Student: The target is dihydroneopterin aldolase from an Elusimicrobiota bacterium: MDAINVIGIELWLKLGCTPAERAFPQRVELDVRLEGDWAAAGRWDDLARSVDYAAVTAGLRRLLEKKPRRLLETVAEDAARWVLKRTPARAVGIKARKRALPGIRFAEVEIYRAAAR

The starting nanobody, numbered sequentially, is: QVQLQESGGGLVQAGGSLRLSCAASGRTSNIKNMGWFRQAPGKEREFVATIDWSTGSAYYTDSVKGRFTISRDNAKNTVYLQMNSLKPDDTAVYYCAALNVYDDSSGRRVATNYWGQGTQVTVSS

This is the structural model for those sequences.
């Protein structure tokens, strides 16, 4: 299925399993894959049939920066739910990554969620 | 086991500038972030700015974006806050803070905050 990819969304989230970590905003990157029927937008050069990726980015920032979370998995789930609720995407892929420890570039969660109905 | 010492606070007129400094000493090798928080009388302590110690990436609360700049000197284990275009609403005690994260000898993740004593910033109108 055709996809729109928004790659490298930088967020600063109150994230971690300890209160000490959640006291400091932590840098997280997201990739969002919006699967859908985008052929009509491309065929007719029609922005209204596509996705406004600036609006998606702004909406996810507001959602995710609002409250603390313990798990990167929860960040990904909340992002996926928001995207499926607020866009015509039929499915969404989320990659969420953060620096975990010295010597590891990233710890990354990857999920896929389809709009059931 | 990390000690933080702030300096640079004081009284300044609205529109003025101040530069805060915070030197870290002790076991500084596990610092993940340093930053600044502030507390006005009768209010909860609020986040102002942070810098990721390894990358130098910085983040600011919305009310100070474009006016405040956080920076670091890794050789001196020192973080700075340049505060420009100060407003009376910026009046507060400013606290330096550090987030340390390490694995203990059993492999458990340990995260601890360390706090400075605070330095008063007063912005007169």
């Amino acid at each position: 299925m055709d996809a729109i990819n928004v790659i490298g969304i930088e967020l600063w989230l109150k994230l971690g399993c300890t209160p000490a970590e959640r006291a400091f905003p932590q840098r997280v990157e997201l990739d969002v894959r919006l699967e859908g029927d985008w052929a009509a937008a491309g065929r007719w050069d029609d922005l209204a049939r596509s996705v406004d990726y600036a609006a998606v980015t702004a909406g996810l920032r507001r959602l995710l920066e609002k409250k603390p979370r313990r798990l990167l998995e929860t960040v990904a789930e909340d992002a996926a739910r928001w995207v499926l609720k607020r866009t015509p995407a039929r499915a969404v892929g989320i990659k969420a990554r953060k620096r975990a420890l010295p010597g590891i570039r990233f710890a990354e969660v990857e999920i896929y969620r389809a709009a059931a109905r | 086991q990390v000690q933080l010492q702030e300096s640079g606070g004081g009284l300044v007129q609205a529109g003025g500038s101040l530069r805060l400094s915070c030197a870290a000493s002790g076991r500084t090798s596990n610092i993940k972030n340093m930053g600044w928080f502030r507390q006005a009388p009768g209010k909860e302590r609020e986040f102002v700015a942070t810098i990721d110690w390894s990358t130098g990436s910085a983040y600011y609360t919305d009310s100070v974006k474009g006016r405040f700049t956080i920076s670091r000197d890794n050789a001196k284990n020192t973080v700075y806050l340049q505060m420009n275009s100060l407003k009376p609403d910026d009046t507060a005690v400013y606290y330096c803070a550090a987030l340390n994260v390490y694995d203990d000898s059993s492999g458990r993740r340990v995260a601890t905050n360390y706090w400075g004593q605070g330095t008063q910033v007063t912005v007169s109108s």

Tutor: All structures and binding effects here are computed rather than measured, and may be mistaken.

Student: Does the mutant with tyrosine 59 to arginine and leucine 99 to valine outperform the starting sequence?

Tutor: No, it is predicted to do far worse. Tyr59 in CDR2 rests on target Trp12 and Pro25, and Leu99 in CDR3 on target Ala20, Glu21 and Phe24. The mutant cannot be placed reliably, so its contacts offer no explanation.

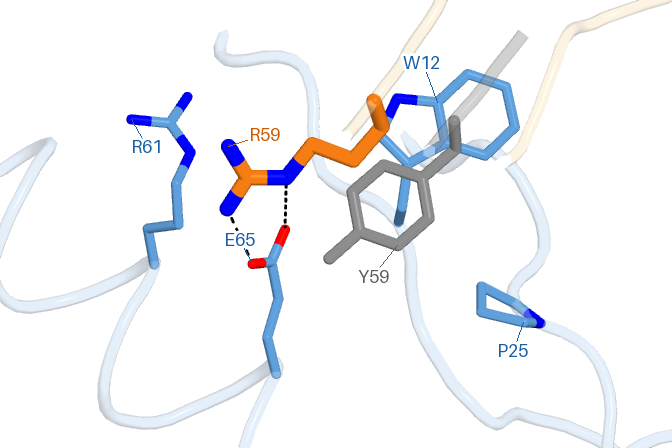
Tyrosine 59 to arginine, with the old side chain gray, the new one orange, and target residues, including Trp12 and Pro25, blue. Only one of the repeated predictions is pictured each time, with dashes for its possible hydrogen bonds; the text follows the consensus of the predictions, so the two can differ.

Student: What do glycine 35 to tyrosine and leucine 99 to isoleucine do to affinity?

Tutor: They lower predicted affinity. In CDR1, Tyr35 reaches target Phe24 and Pro25, where glycine only grazed Phe24. However, binder positions 33 and 99 both lose Phe24, which may outweigh the gain.

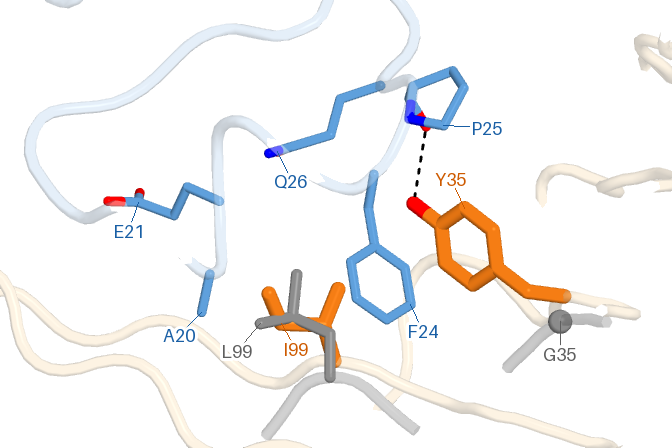
Glycine 35 to tyrosine and leucine 99 to isoleucine, around target Phe24.

Student: I need a binder at least as good as the parent sequence. Do alanine 111 to lysine and threonine 112 to methionine clear that bar?

Tutor: No, the prediction falls short. Lys111 forms a salt bridge with target Glu21, but binder Arg109 loses its own, and the new charge sits near target Lys98, possibly causing repulsion. Met112 finds no lasting contact.

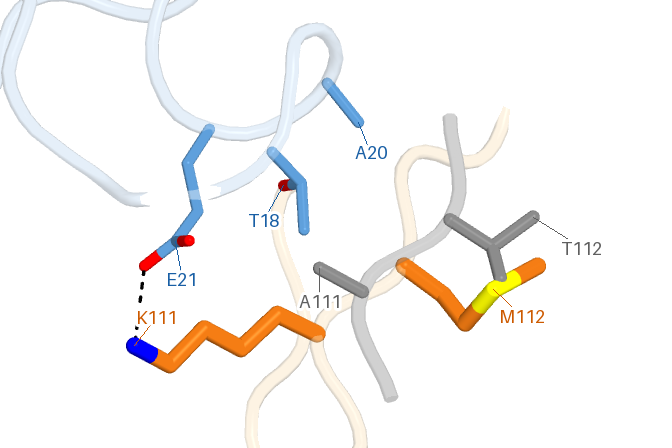
Alanine 111 to lysine and threonine 112 to methionine, near target Thr18, Ala20 and Glu21.

Student: Do lysine 32 to aspartate, tyrosine 59 to histidine and alanine 111 to leucine beat the parent sequence?

Tutor: No, this mutant is expected to underperform. Asp32 trades a hydrogen bond to target Gln26 for a salt bridge with target Arg99. His59 loses target Pro25 and Leu111 loses target Thr18, so poorer packing may be responsible.

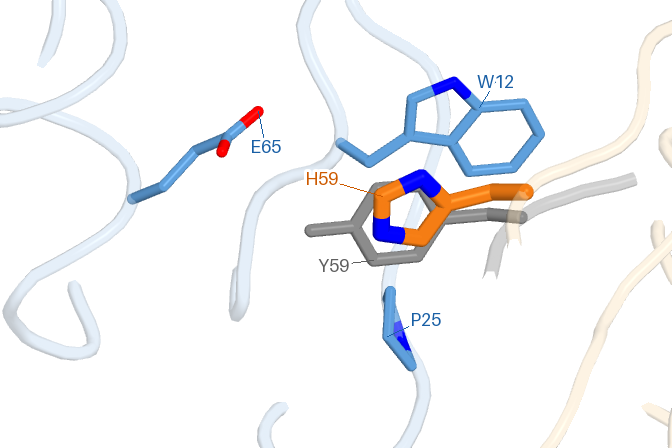
Tyrosine 59 to histidine, beside target Trp12 and Pro25.

Student: How does serine 57 to glutamate affect affinity?

Tutor: Predicted affinity is about unchanged, so the parent sequence stays. This CDR2 position keeps target Trp12 and adds a salt bridge to target Arg27, perhaps offset by the cost of stripping water from the charges.

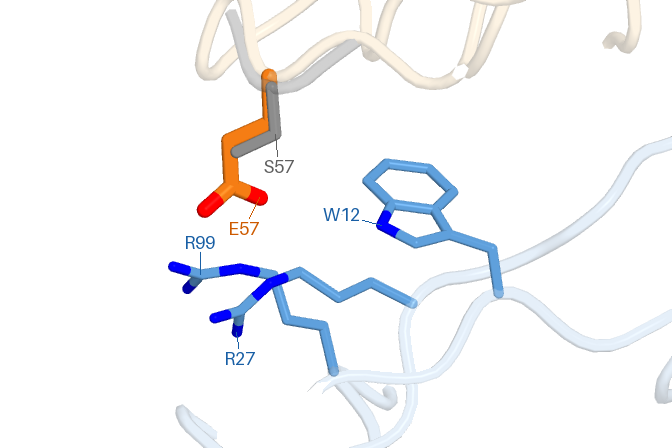
Serine 57 to glutamate, near target Trp12 and Arg27.

Student: Does combining lysine 32 to tyrosine, asparagine 33 to tyrosine and alanine 58 to threonine at least match the parent sequence?

Tutor: Yes, it is predicted to surpass it, and becomes the new parent sequence. In CDR1, Tyr32 leaves target Gln26 to lie along the target loop from Arg99 to Leu101, hydrogen bonding to its backbone. Tyr33 keeps target Phe24 and adds Trp12, Gln26 and a hydrogen bond to the Arg27 backbone. Position 58 still hardly meets the target. Tyrosine offers both a broad ring and a hydroxyl, though no substitution is isolated here.

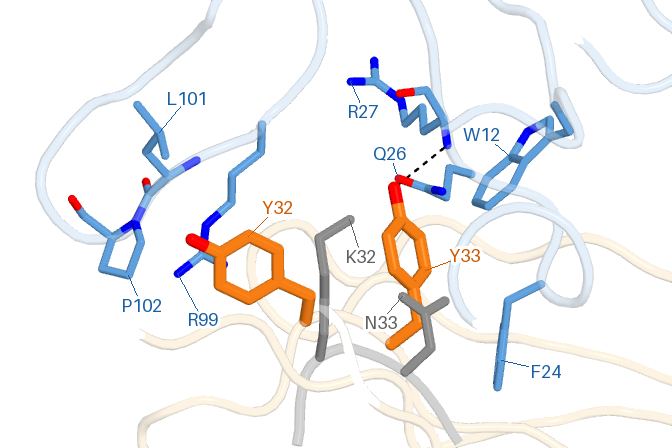
Lysine 32 and asparagine 33 to tyrosine, among target Trp12, Phe24, Arg99 and Leu101.

Student: Do threonine 55 to aspartate, alanine 111 to glycine and asparagine 113 to arginine improve on that?

Tutor: No, modelled binding is weaker. Asp55 gains a salt bridge to target Arg27 and Arg113 adds target Phe24, while Gly111 swaps packing against target Glu21 for a backbone hydrogen bond to Thr18. These contacts don't clearly explain the decline.

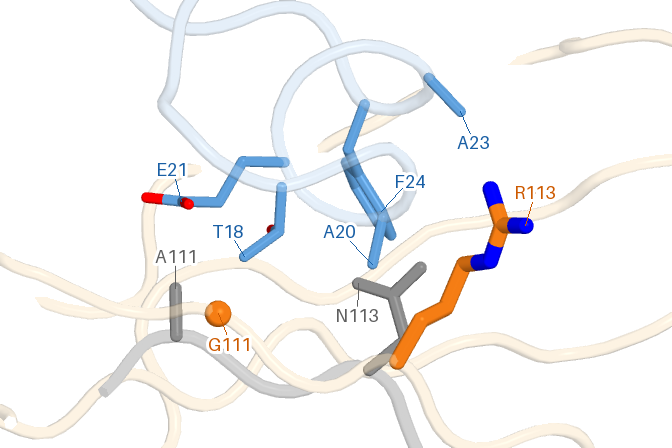
Alanine 111 to glycine and asparagine 113 to arginine, near target Thr18, Glu21 and Phe24.

Student: What happens with serine 57 to lysine, tyrosine 59 to leucine and asparagine 113 to tryptophan?

Tutor: Computed affinity drops sharply. Trp113 extends from target Ala20 to Ala23 and Phe24, but Lys57 brings positive charge beside target Arg27. Leu59 keeps tyrosine's partners without its ring. Repulsion or the missing ring could be responsible.

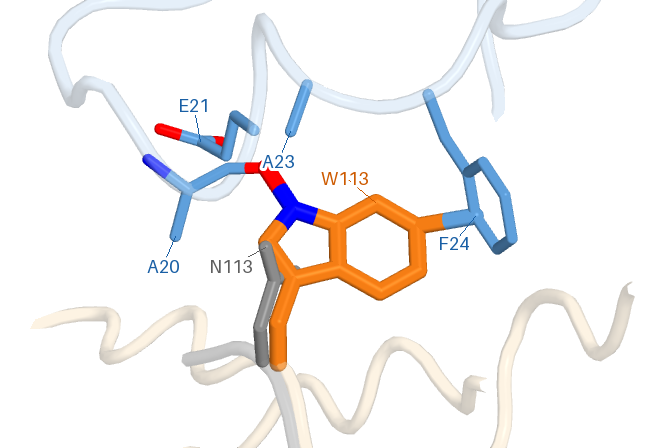
Asparagine 113 to tryptophan, beside target Ala20, Ala23 and Phe24.

Student: Do tyrosine 32 to glycine and serine 54 to threonine keep up with the parent sequence?

Tutor: No, they fall short in the prediction. Both new residues hydrogen bond to target Arg99, but that apparently cannot replace the tyrosine's hold along that loop.

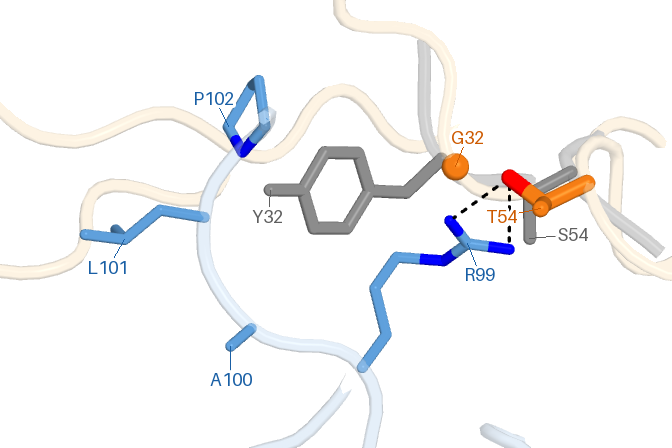
Tyrosine 32 to glycine and serine 54 to threonine, along target Arg99 to Pro102.

Student: Is the mutant with tyrosine 33 to phenylalanine and arginine 109 to tyrosine a stronger binder?

Tutor: No, it is predicted to be weaker. Tyr109 keeps target Leu101 and adds Glu21. Phe33 preserves the ring contacts but lacks the hydroxyl to bond with the target's Arg27 backbone, a plausible cause.

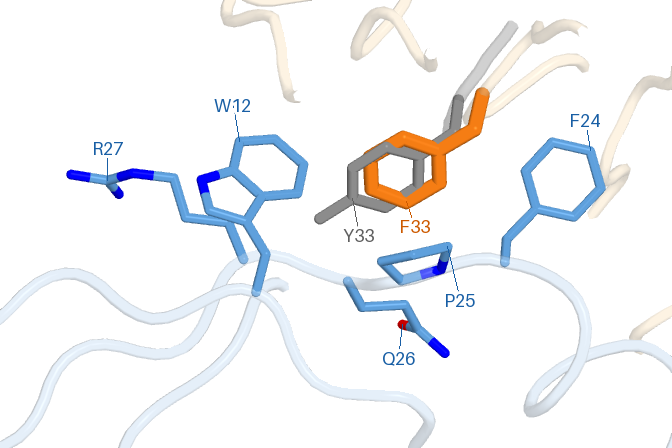
Tyrosine 33 to phenylalanine, among target Trp12, Phe24, Gln26 and Arg27.

Student: What does tyrosine 59 to valine do alone?

Tutor: It greatly lowers predicted affinity, leaving no trustworthy model of the complex. A short, branched side chain probably cannot replace the ring against target Trp12 and Pro25.

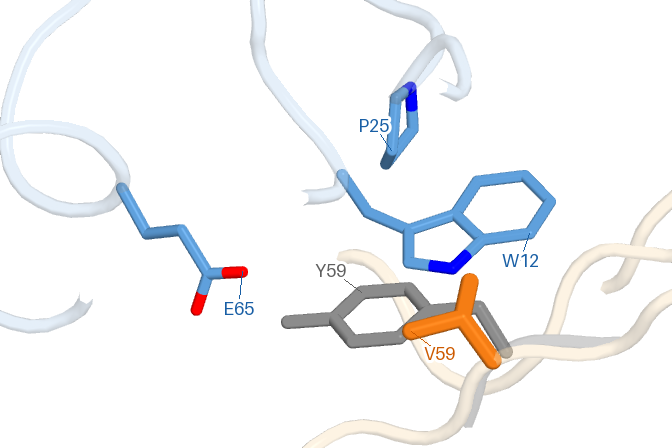
Tyrosine 59 to valine, beside target Trp12 and Pro25.

Student: Is tyrosine 33 to tryptophan at least as good as the parent sequence?

Tutor: No, it is predicted to fall far short. Trp33 retains target Trp12 and Phe24 but loses Gln26 and the Arg27 backbone bond. Tyrosine's shape and hydroxyl seem to matter more than ring size.

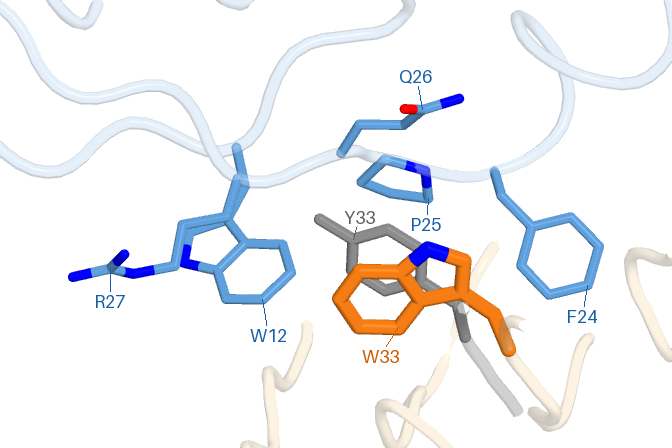
Tyrosine 33 to tryptophan, among target Trp12, Phe24, Gln26 and Arg27.

Student: Does aspartate 103 to tryptophan outperform the parent sequence?

Tutor: Yes, predicted binding improves, and the substitution is carried forward. The CDR3 aspartate had no stable partner, whereas Trp103 covers target Leu101 and Pro102 and hydrogen bonds to the Pro102 backbone. Binder Val101 also reaches that proline. A large ring likely suits this nonpolar patch.

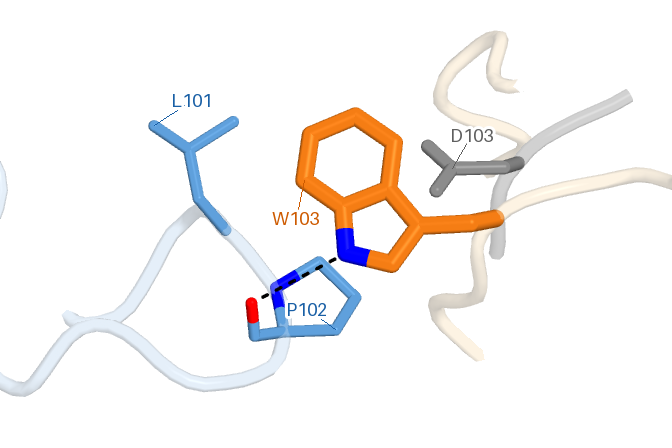
Aspartate 103 to tryptophan, beside target Leu101 and Pro102.

Student: How do aspartate 52 to glycine and serine 54 to alanine change affinity?

Tutor: They lower it greatly in the model. Ala54 loses serine's hydrogen bond to target Arg99, and binder Trp103 loses its backbone bond. Asp52 only brushed the target, but might help shape CDR2.

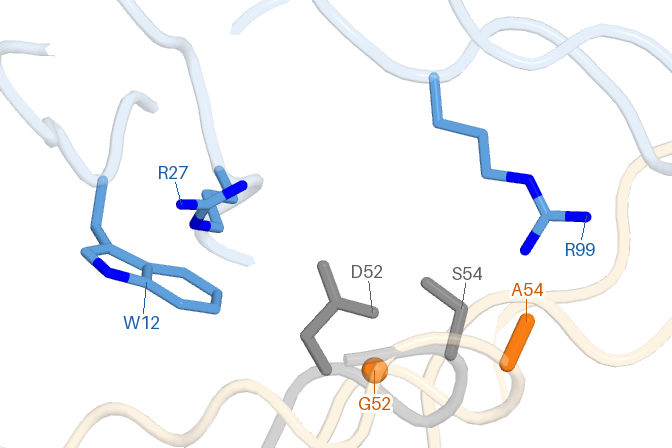
Aspartate 52 to glycine and serine 54 to alanine, near target Trp12, Arg27 and Arg99.

Student: Does threonine 112 to aspartate measure up to the parent sequence?

Tutor: Yes, it roughly matches it in the prediction, but is not kept. Threonine merely skims target Ala20 and aspartate has no steady partner, so little seems at stake.

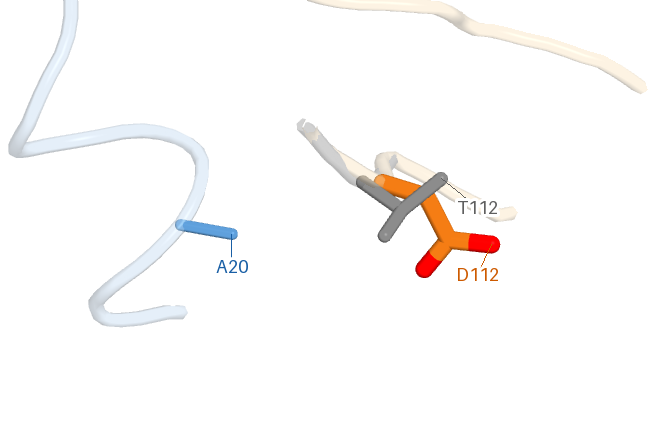
Threonine 112 to aspartate, near target Ala20.

Student: Do glycine 35 to proline and asparagine 113 to isoleucine beat the parent sequence?

Tutor: Yes, expected binding is stronger, and both are kept. Pro35 presses against target Phe24, which glycine scarcely reached, while Ile113 keeps target Ala20 and also adds Phe24. Together they may bury that ring better.

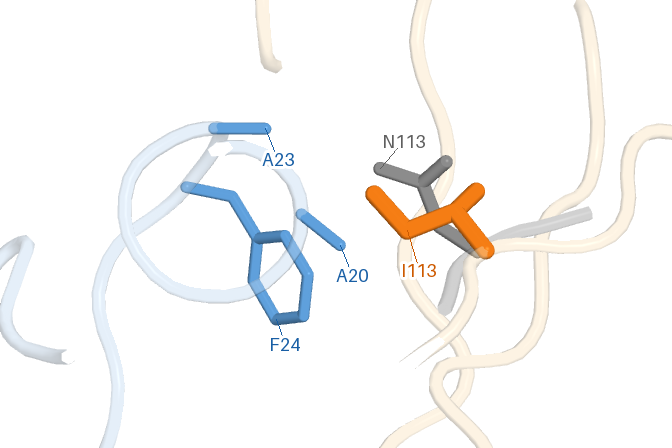
Asparagine 113 to isoleucine, beside target Ala20 and Phe24.

Student: What does threonine 50 to valine do to affinity?

Tutor: It leaves predicted affinity about the same, and threonine stays. These similarly shaped residues both touch target Trp12 and Phe24, suggesting the hydroxyl is dispensable.

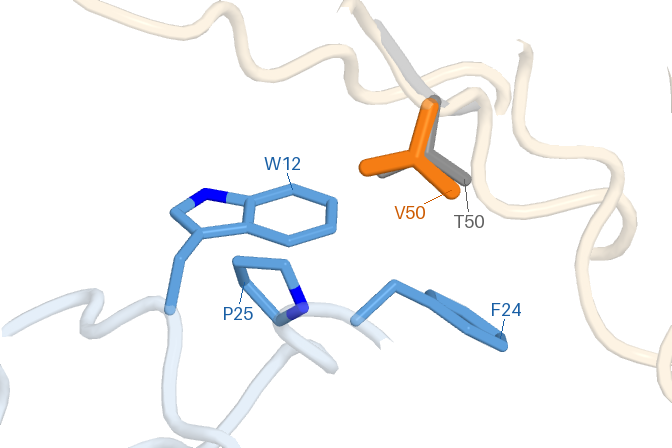
Threonine 50 to valine, beside target Trp12 and Phe24.

Student: Which design is best overall?

Tutor: The one carrying Tyr32, Tyr33, Pro35, Thr58, Trp103 and Ile113, predicted to bind far better than the start: QVQLQESGGGLVQAGGSLRLSCAASGRTSNIYYMPWFRQAPGKEREFVATIDWSTGSTYYTDSVKGRFTISRDNAKNTVYLQMNSLKPDDTAVYYCAALNVYWDSSGRRVATIYWGQGTQVTVSS

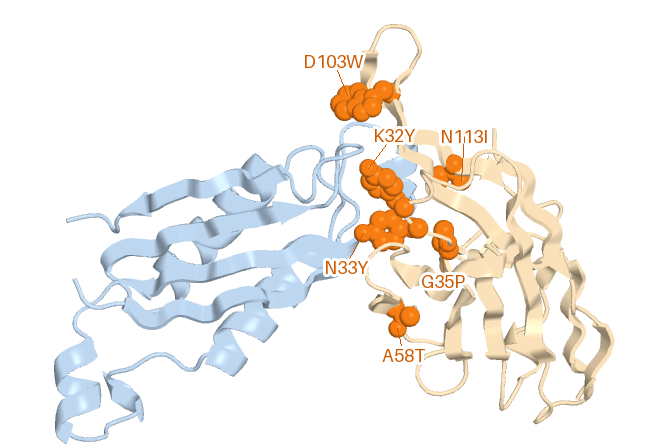
The final complex, with the target pale blue, the binder pale orange and substituted side chains as orange spheres.

Student: What does this target want from a binder?

Tutor: The predictions favor aromatic and nonpolar packing on two patches. Around target Trp12, Phe24 and Pro25, they favor tyrosines at binder positions 33 and 59, supported by framework Phe37 and Phe47, threonine or valine at 50, Leu99, and the Pro35 and Ile113 pair. Along target Arg99 to Pro102, they favor rings that also hydrogen bond to backbone, namely binder Tyr32 and Trp103.

They argue against replacing those tyrosines or trimming binder Asp52 and Ser54 together. Less certainly, since the substitutions come in groups, they disfavor changing binder Ala111 or adding positive charge near target Arg27 or Lys98. No mutant whose substitution forms a new salt bridge improves predicted binding.